Side-chain replacements in a minibinder against a Rhodopirellula serine protease

The target was a serine protease from Rhodopirellula.

Target sequence: MSSMGNGARLIMFKNVFDRACSAKLPSAVVLFFSLSMLGCEPTSPAPSARDARRGVQKPEGAPDVQEYTAWRPFFTTDYGVVSGSDMVGTGFAFRLSDESKPVFVTALHLLGTDNGLEKDLLPNEFSESIESTFLSDVFGATDGVKQIGMPYQPCDPEDENEAIEADVVAFDLVGRFKPEFLKLSDEAVQPGQRLWMVTAVFAGASPSQKCHAVKVSDVENGRIQYRFENERLSLQATDGAPLLFDSGLVAGMHQGGTADETQGVSGYGITSDVLRRAIESMCLDRSSGEFER

Starting binder sequence: SAEIKDVDGKLEVELEGRKFVWDKEEVMNDPEAKKLWQEIERLSDLLNKAPEGEKRELAKQLRRAIKALNDYLDANA

A model of the two together, with the target as the first chain:
């Protein structure tokens, strides 16, 4: 998947917009946007005068999402804090079932050179390359960054290719930090269906707008392609964001896209079924210290 | 550089553009957490006073000290 890299996506710390970066426009592709703050936000502090003037309007049909639904992951290594609040991506937390340990997930490709690491990490390289992982709140509901656990590895090294192909990484949520947990849907995604990407965008919409409508154009083998209703939206730092049905259940995970001033904004990701299978293949007890029997 | 604050019942350190925050009472009432915080203070002061050529190694030590306090508190949650 190349355009990602164009990717408007992924950006280094703001001082370097080369591979991660495609922050600004150049990056060339995939980015650009607007829109008003949506009604997914409950009784929060009054919006700024600018947000009020933009008519912070709830996109019709958007699910109700809380301020703690989406997070920016950050990593530390021997080289420093590897990603900035503006540039890395998005992720979210969920449980596979009521009895399951919760996990935080994002796109695997965020653990790579596009985010300032010295190489694109394979799952078996996480523990030697990453010292700590932290989350920053996308919508400003919490103070400071919050530590989470280390990323999980596949239980069987031969299953590593499936996790890489799904472009999923999951993190342990041990300790005191309790983000909002979403629930995965069992319903299939269909072409023509409306979904909602949940994150903050840097341009093309109000920074307080939580939900961004897409229409699914194709679904094949657990891969979703869609187009954004807002054709001015920046996709910078959106990779890893949850895609929700109108119900608020997770339909999938947004993993990238392209933005073109003449052709609009499109995205791609995986379905909840692929996400569920990726998480089920991981050794969820390894990073908690409960590994070993 | 590292900026330490002790305000409004919170202990804070800002390092490399990120703010780390802890509850002061929780840290100061636990002797082990307090020792870990004191190391963060010591390394922050050293980092701020260090010649430019030494700052990278001291920042690395400070990140590891921050991790140690976080790990300790998470393990005892």
């Amino acid at each position: 998947m190349s355009s990602m890299g164009n990717g408007a996506r992924l950006i280094m710390f703001k001082n370097v917009f080369d591979r991660a970066c495609s922050a600004k426009l150049p990056s060339a592709v995939v980015l650009f946007f607007s829109l008003s703050m949506l009604g997914c936000e409950p009784t929060s502090p009054a919006p700024s005068a600018r947000d009020a003037r933009r008519g912070v309007q709830k996109p019709e049909g958007a699910p109700d999402v809380q301020e703690y639904t989406a997070w920016r992951p950050f990593f530390t290594t021997d080289y420093g804090v590897v990603s900035g609040s503006d540039m890395v991506g998005t992720g979210f937390a969920f449980r596979l079932s009521d009895e399951s340990k919760p996990v935080f997930v994002t796109a695997l490709h965020l653990l790579g050179t596009d985010n300032g690491l010295e190489k694109d990490l394979l799952p078996n390289e996480f523990s030697e390359s990453i010292e700590s992982t932290f989350l920053s709140d996308v919508f400003g509901a919490t103070d400071g960054v919050k530590q989470i656990g280390m990323p999980y590895q596949p239980c069987d090294p031969e299953d590593e290719n499936e996790a890489i192909e799904a472009d999923v990484v999951a993190f342990d949520l041990v300790g005191r930090f309790k983000p909002e947990f979403l629930k995965l849907s069992d319903e299939a995604v269909q072409p023509g269906q409306r979904l909602w990407m949940v994150t903050a965008v840097f341009a093309g919409a109000s920074p307080s707008q939580k939900c961004h409508a897409v229409k699914v154009s194709d679904v094949e083998n657990g891969r979703i392609q869609y187009r954004f209703e807002n054709e001015r939206l920046s996709l910078q730092a959106t990779d890893g964001a949850p895609l929700l049905f109108d119900s608020g259940l997770v339909a999938g995970m947004h993993q990238g896209g392209t933005a073109d001033e003449t052709q609009g904004v499109s995205g791609y990701g995986i379905t909840s079924d692929v996400l569920r299978r990726a998480i089920e293949s991981m050794c969820l007890d390894r990073s908690s210290g409960e590994f070993e029997r | 550089s590292a900026e330490i604050k002790d305000v409004d019942g919170k202990l804070e350190v800002e390092l490399e553009g990120r703010k780390f925050v802890w509850d002061k009472e929780e840290v100061m009432n636990d002797p082990e957490a307090k020792k870990l915080w004191q190391e963060i203070e010591r390394l922050s002061d050293l980092l701020n006073k260090a010649p430019e050529g030494e700052k990278r190694e001291l920042a690395k030590q400070l990140r590891r000290a921050i991790k140690a306090l976080n790990d300790y508190l998470d393990a005892n949650a």

Every structure and binding outcome described here was predicted by computer rather than measured.

1. The first candidate carried Lys19→Ala in the binder's third strand and ranked lower than the starting design, which remained the template for further changes. Lysine had formed a salt bridge with target Asp143, lain against Gly144 and shared a backbone hydrogen bond with Val145. The alanine variant could not be placed reliably, suggesting that the side chain mattered as well as the backbone.

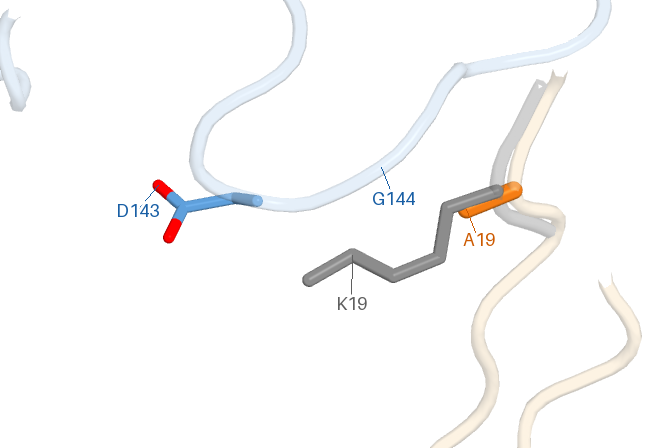
Lys19→Ala beside target Asp143 and Gly144, with the old side chain gray, the new one orange and target residues blue. Here and below, any dashes link polar atoms that lie close in one sampled model; only those that persist from model to model count as bonds in the text.

2. Combining Arg18→Val in the third strand with Asp74→Glu in the third helix left predicted binding about unchanged, and neither was kept. Valine still touched target Val81 and Val145 but lost arginine's contacts with Phe74, Gly84 and Ser85. Binder Glu74 exchanged contacts with target Gln147 and Gly175 for a hydrogen bond to the Arg176 backbone.

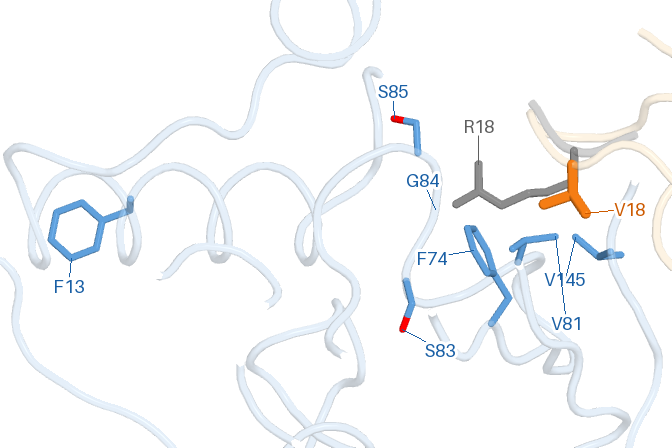
Arg18→Val among target Phe74, Val81, Gly84, Ser85 and Val145.

3. Arg63→Glu, in the third helix, was predicted to impair binding severely. Arginine had rested on target Thr76 and Gly80 and hydrogen-bonded to the backbone of Thr77 and Asp78. Glutamate cannot donate those bonds and may have been repelled by Asp78; no dependable complex emerged.

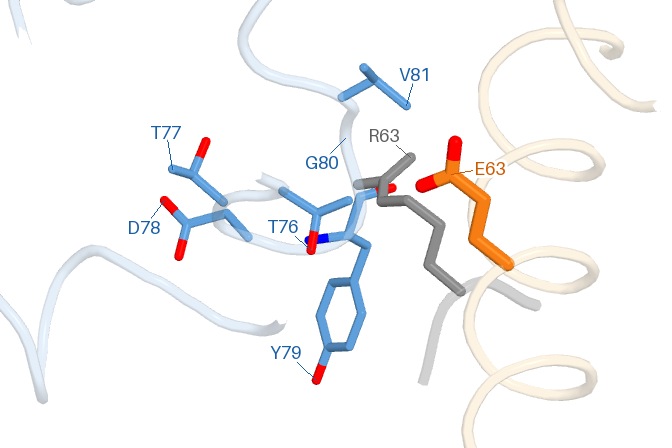
Arg63→Glu beside target residues Thr76 to Val81.

4. With Arg63→Leu, predicted binding was improved, and this candidate became the template. The binder shifted, setting leucine against target Thr76 and Val81. Nonpolar packing in this new position apparently outweighed the loss of arginine's hydrogen bonds and of the salt bridges from binder Lys60 and Arg64 to target Asp78.

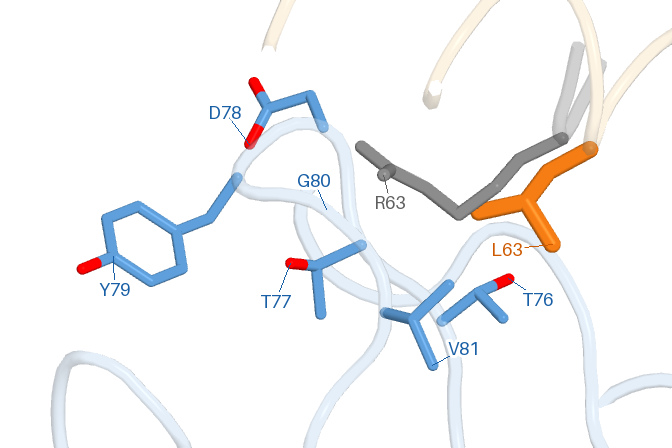
Arg63→Leu with target Thr76, Val81 and the loop between them.

5. Glu16→Lys in a loop, together with Phe20→Val in the third strand, gave much lower predicted affinity. Glutamate had leaned on target Val81, while phenylalanine had covered Phe134 and Val145. The charge reversal, the smaller hydrophobic side chain or both could explain why the model found no convincing arrangement.

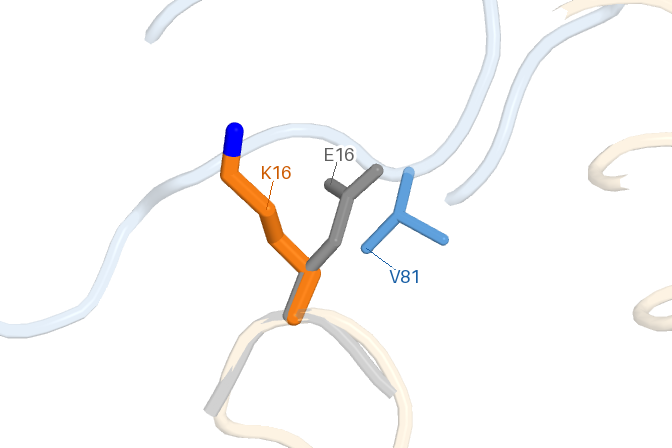
Glu16→Lys near target Val81, with the variant overlaid on the template's pose.

6. A candidate bearing Lys19→Arg and Leu63→Ala was far inferior by the score. Lysine had paired with target Asp143, and leucine had met Thr76 and Val81. Arginine preserved the charge but changed its geometry, while alanine offered little packing surface. The binder's placement was uncertain, and the two effects could not be separated.

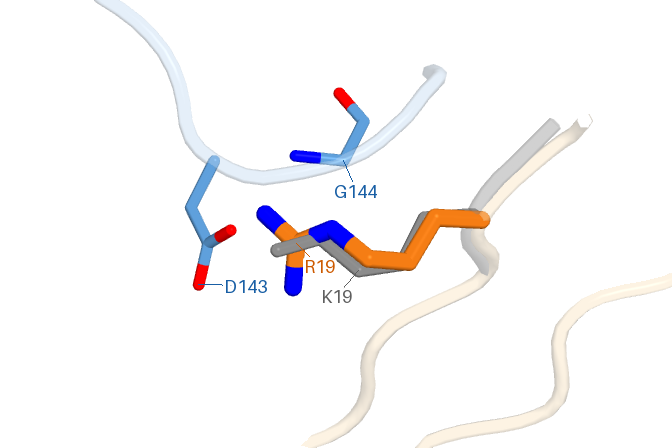
Lys19→Arg by target Asp143 and Gly144, overlaid on the template's pose.

7. Lys67→Met, in the third helix, sharply reduced predicted binding. Lysine had only grazed target Glu131, Ser132 and Gln147, so its contacts did not explain why the complex became poorly defined. Longer-range attraction to Glu131 may have contributed.

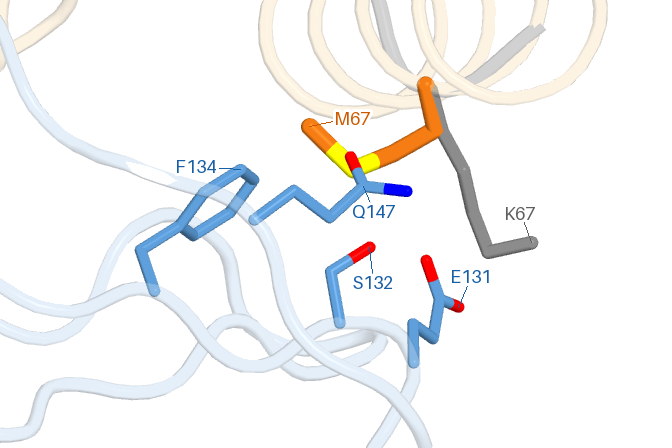
Lys67→Met near target Glu131, Ser132, Phe134 and Gln147, overlaid on the template's pose.

8. Glu26→Met in the first helix was paired with Lys67→Asp, and the candidate ranked far lower. It lacked the carboxylate that had formed a salt bridge with target Arg176, and it carried a negative charge where lysine had approached target Glu131. Either change might have prevented a reliable fit.

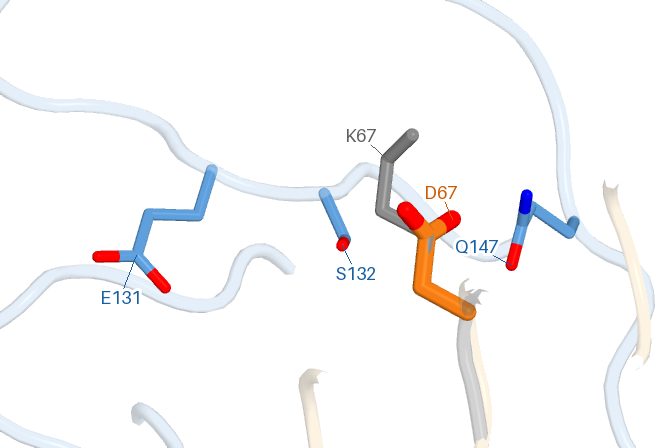
Lys67→Asp near target Glu131, Ser132 and Gln147, overlaid on the template's pose.

9. After Leu73→Ile, late in the third helix, predicted affinity was similar, so the template stood. Although the binder shifted, isoleucine merely brushed target Arg176, as leucine had, which was consistent with a peripheral position.

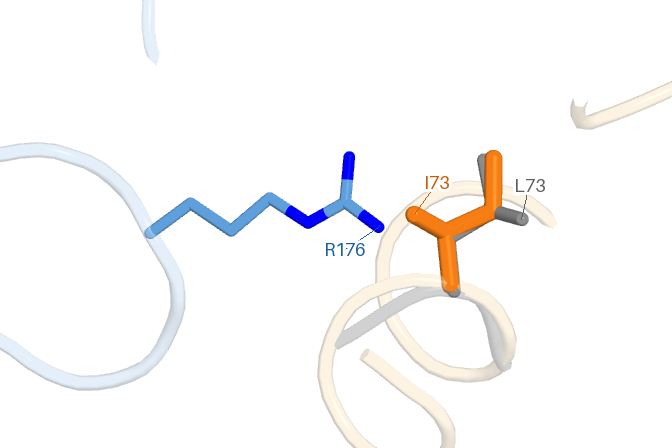
Leu73→Ile beside target Arg176, with the old binder overlaid on the new pose.

10. Arg18→Leu was superior by the score and was carried forward. Arginine had touched target Phe74 and hydrogen-bonded to Ser136 and the Gly84 backbone. As the binder repositioned, leucine nestled against target Phe74, Val82 and Val145. This nonpolar patch probably suited a hydrophobic side chain long enough to reach Phe74, which valine had missed on the earlier template.

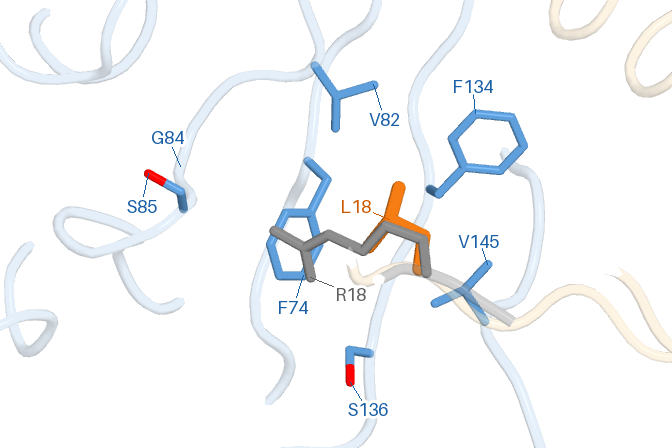
Arg18→Leu among target Phe74, Val82, Gly84, Ser136 and Val145.

11. Asp71→Asn, in the third helix, made little difference to predicted binding and was not adopted. Both side chains hydrogen-bonded to target Gln147, so that contact appeared not to need a charge. New contacts from binder Leu63 to target Phe134, and from binder Lys67 to the target Glu131 backbone, brought no clear benefit.

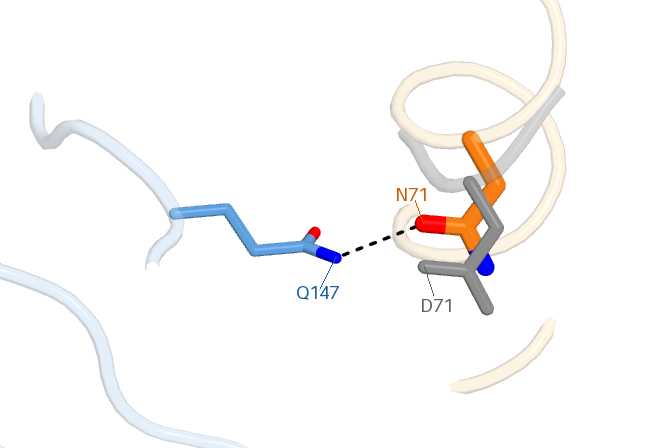
Asp71→Asn next to target Gln147.

12. With Phe20→Asn, predicted affinity was much lower. The aromatic ring had lain across target Phe134 and Val145, and without it the binder had no well-defined position. A small polar amide was presumably a poor match for that hydrophobic surface.

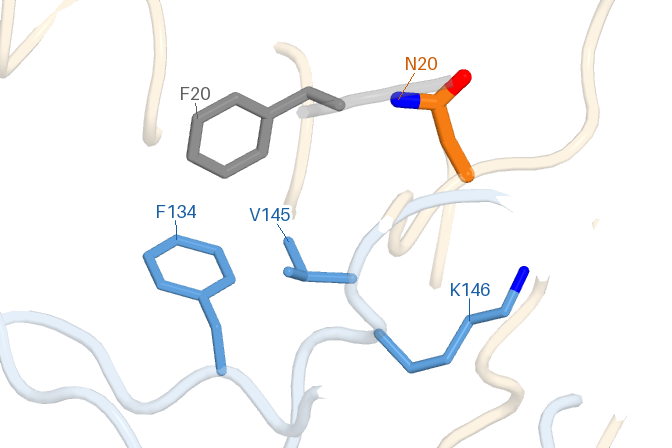
Phe20→Asn by target Phe134, Val145 and Lys146, overlaid on the template's pose.

13. Glu16→Met plus Arg64→Val in the third helix reduced predicted binding. Methionine gained packing against target Val81, but valine could not maintain arginine's salt bridge to Glu131. Binder Arg56 also lost its hydrogen bond to the target Tyr79 backbone, and binder Leu63 left target Thr76. Together these losses seemed to exceed the gain.

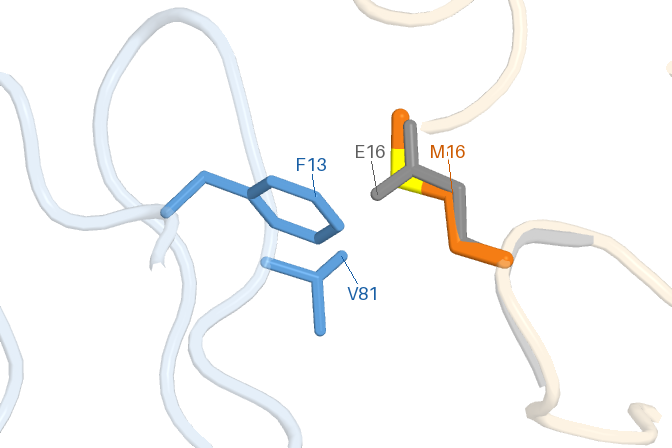
Glu16→Met near target Phe13 and Val81, with the old binder overlaid on the new pose.

14. Leu63→Arg with Asp71→Asn ranked higher and became the template. Arginine lay against target Thr76, hydrogen-bonded to the Thr77 and Asp78 backbone and took over the Glu131 salt bridge from binder Arg64. Binder Arg56 and Lys60 lost hydrogen bonds, while Asn71 held target Gln147. Because Asn71 alone had been neutral, the gain probably came from arginine, at least in this pairing. The reversal of candidate 4 suggested that the preference at position 63 depended on the rest of the binder, which now included Leu18.

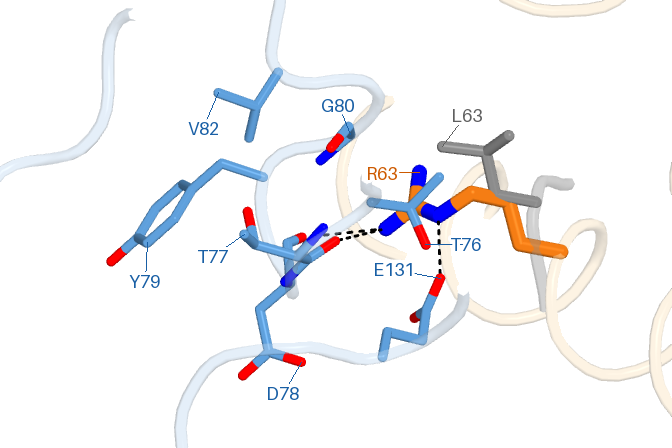
Leu63→Arg among target Thr76, Thr77, Asp78 and Glu131.

15. Val21→Glu, in the third strand, left the ranking essentially unchanged and was set aside. Glutamate kept valine's packing against target Asp143 and Gly144 and added a hydrogen bond to the Gly144 backbone. That gain may have been offset by the like charge near Asp143 and the loss of binder Lys19's salt bridge.

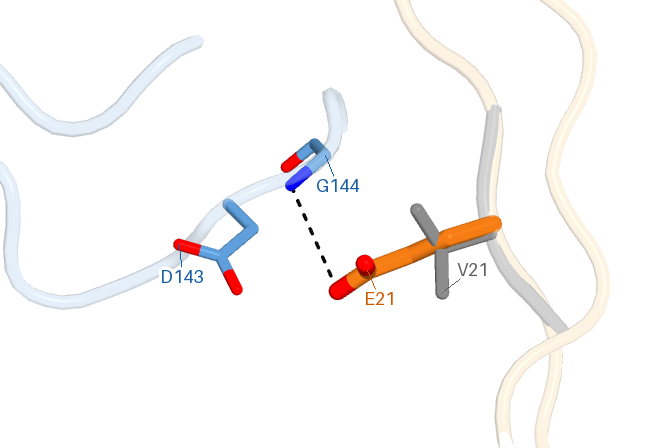
Val21→Glu against target Asp143 and Gly144.

16. Together, Val21→Ala and Arg63→Lys were predicted to impair binding greatly. Alanine offered less surface to target Asp143 and Gly144. Lysine, although positive, lacked the branched group that lets arginine engage several partners, here target Thr77, Asp78 and Glu131. No trustworthy complex resulted, and neither replacement could be blamed alone.

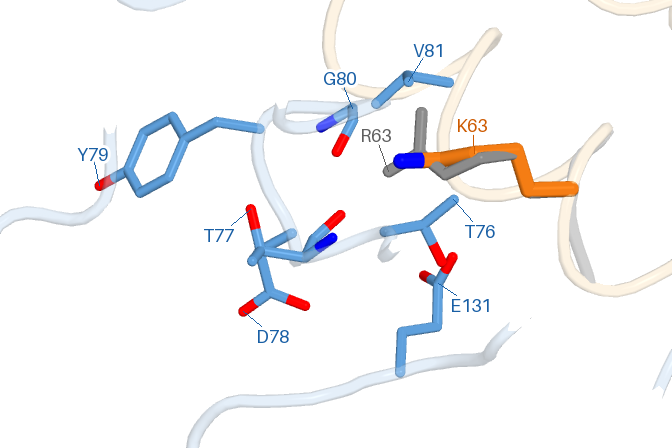
Arg63→Lys near target Thr76, Thr77, Asp78 and Glu131, overlaid on the template's pose.

17. Leu18→Phe ranked far lower than the template. The ring still reached target Phe74, Val81 and Val145 but lost leucine's contact with Phe134. That difference hardly explained so large a drop, though a bulky, rigid ring may have fitted the patch less well.

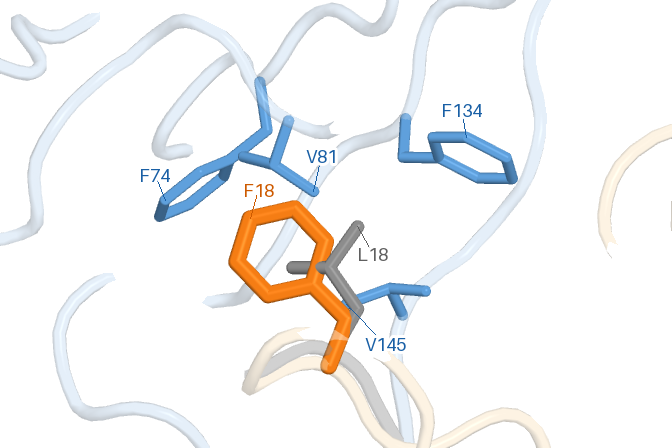
Leu18→Phe among target Phe74, Val81, Phe134 and Val145.

Candidate 14 was the best design overall and ranked far higher than the start. It differed only by Arg18→Leu and Asp71→Asn, since position 63 had returned to arginine.

Final binder sequence: SAEIKDVDGKLEVELEGLKFVWDKEEVMNDPEAKKLWQEIERLSDLLNKAPEGEKRELAKQLRRAIKALNNYLDANA

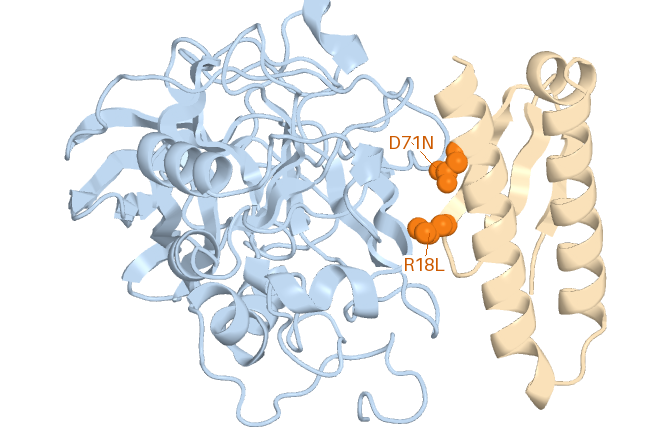
The final complex, with the target pale blue, the binder pale orange and the replaced side chains, Leu18 and Asn71, as orange spheres.

The predictions favored a binder whose third strand covered the target's hydrophobic patch of Phe74, Val81, Phe134 and Val145, using a medium-sized aliphatic Leu18 and an aromatic Phe20, while Lys19 paired with target Asp143. On the third helix, they favored lysine at 67 and, once Leu18 and Asn71 were present, arginine at 63 to link the target's Thr77–Asp78 backbone with Glu131. Binder position 71 accepted either aspartate or asparagine opposite target Gln147, and the binder also tolerated Glu21 and Ile73.

The predictions disfavored phenylalanine at binder position 18, alanine at 19, asparagine at 20, glutamate at 63 and methionine at 67. Replacements of binder Glu16, Glu26 and Arg64 fared poorly but were tried only in pairs, so the case for keeping those residues was less certain.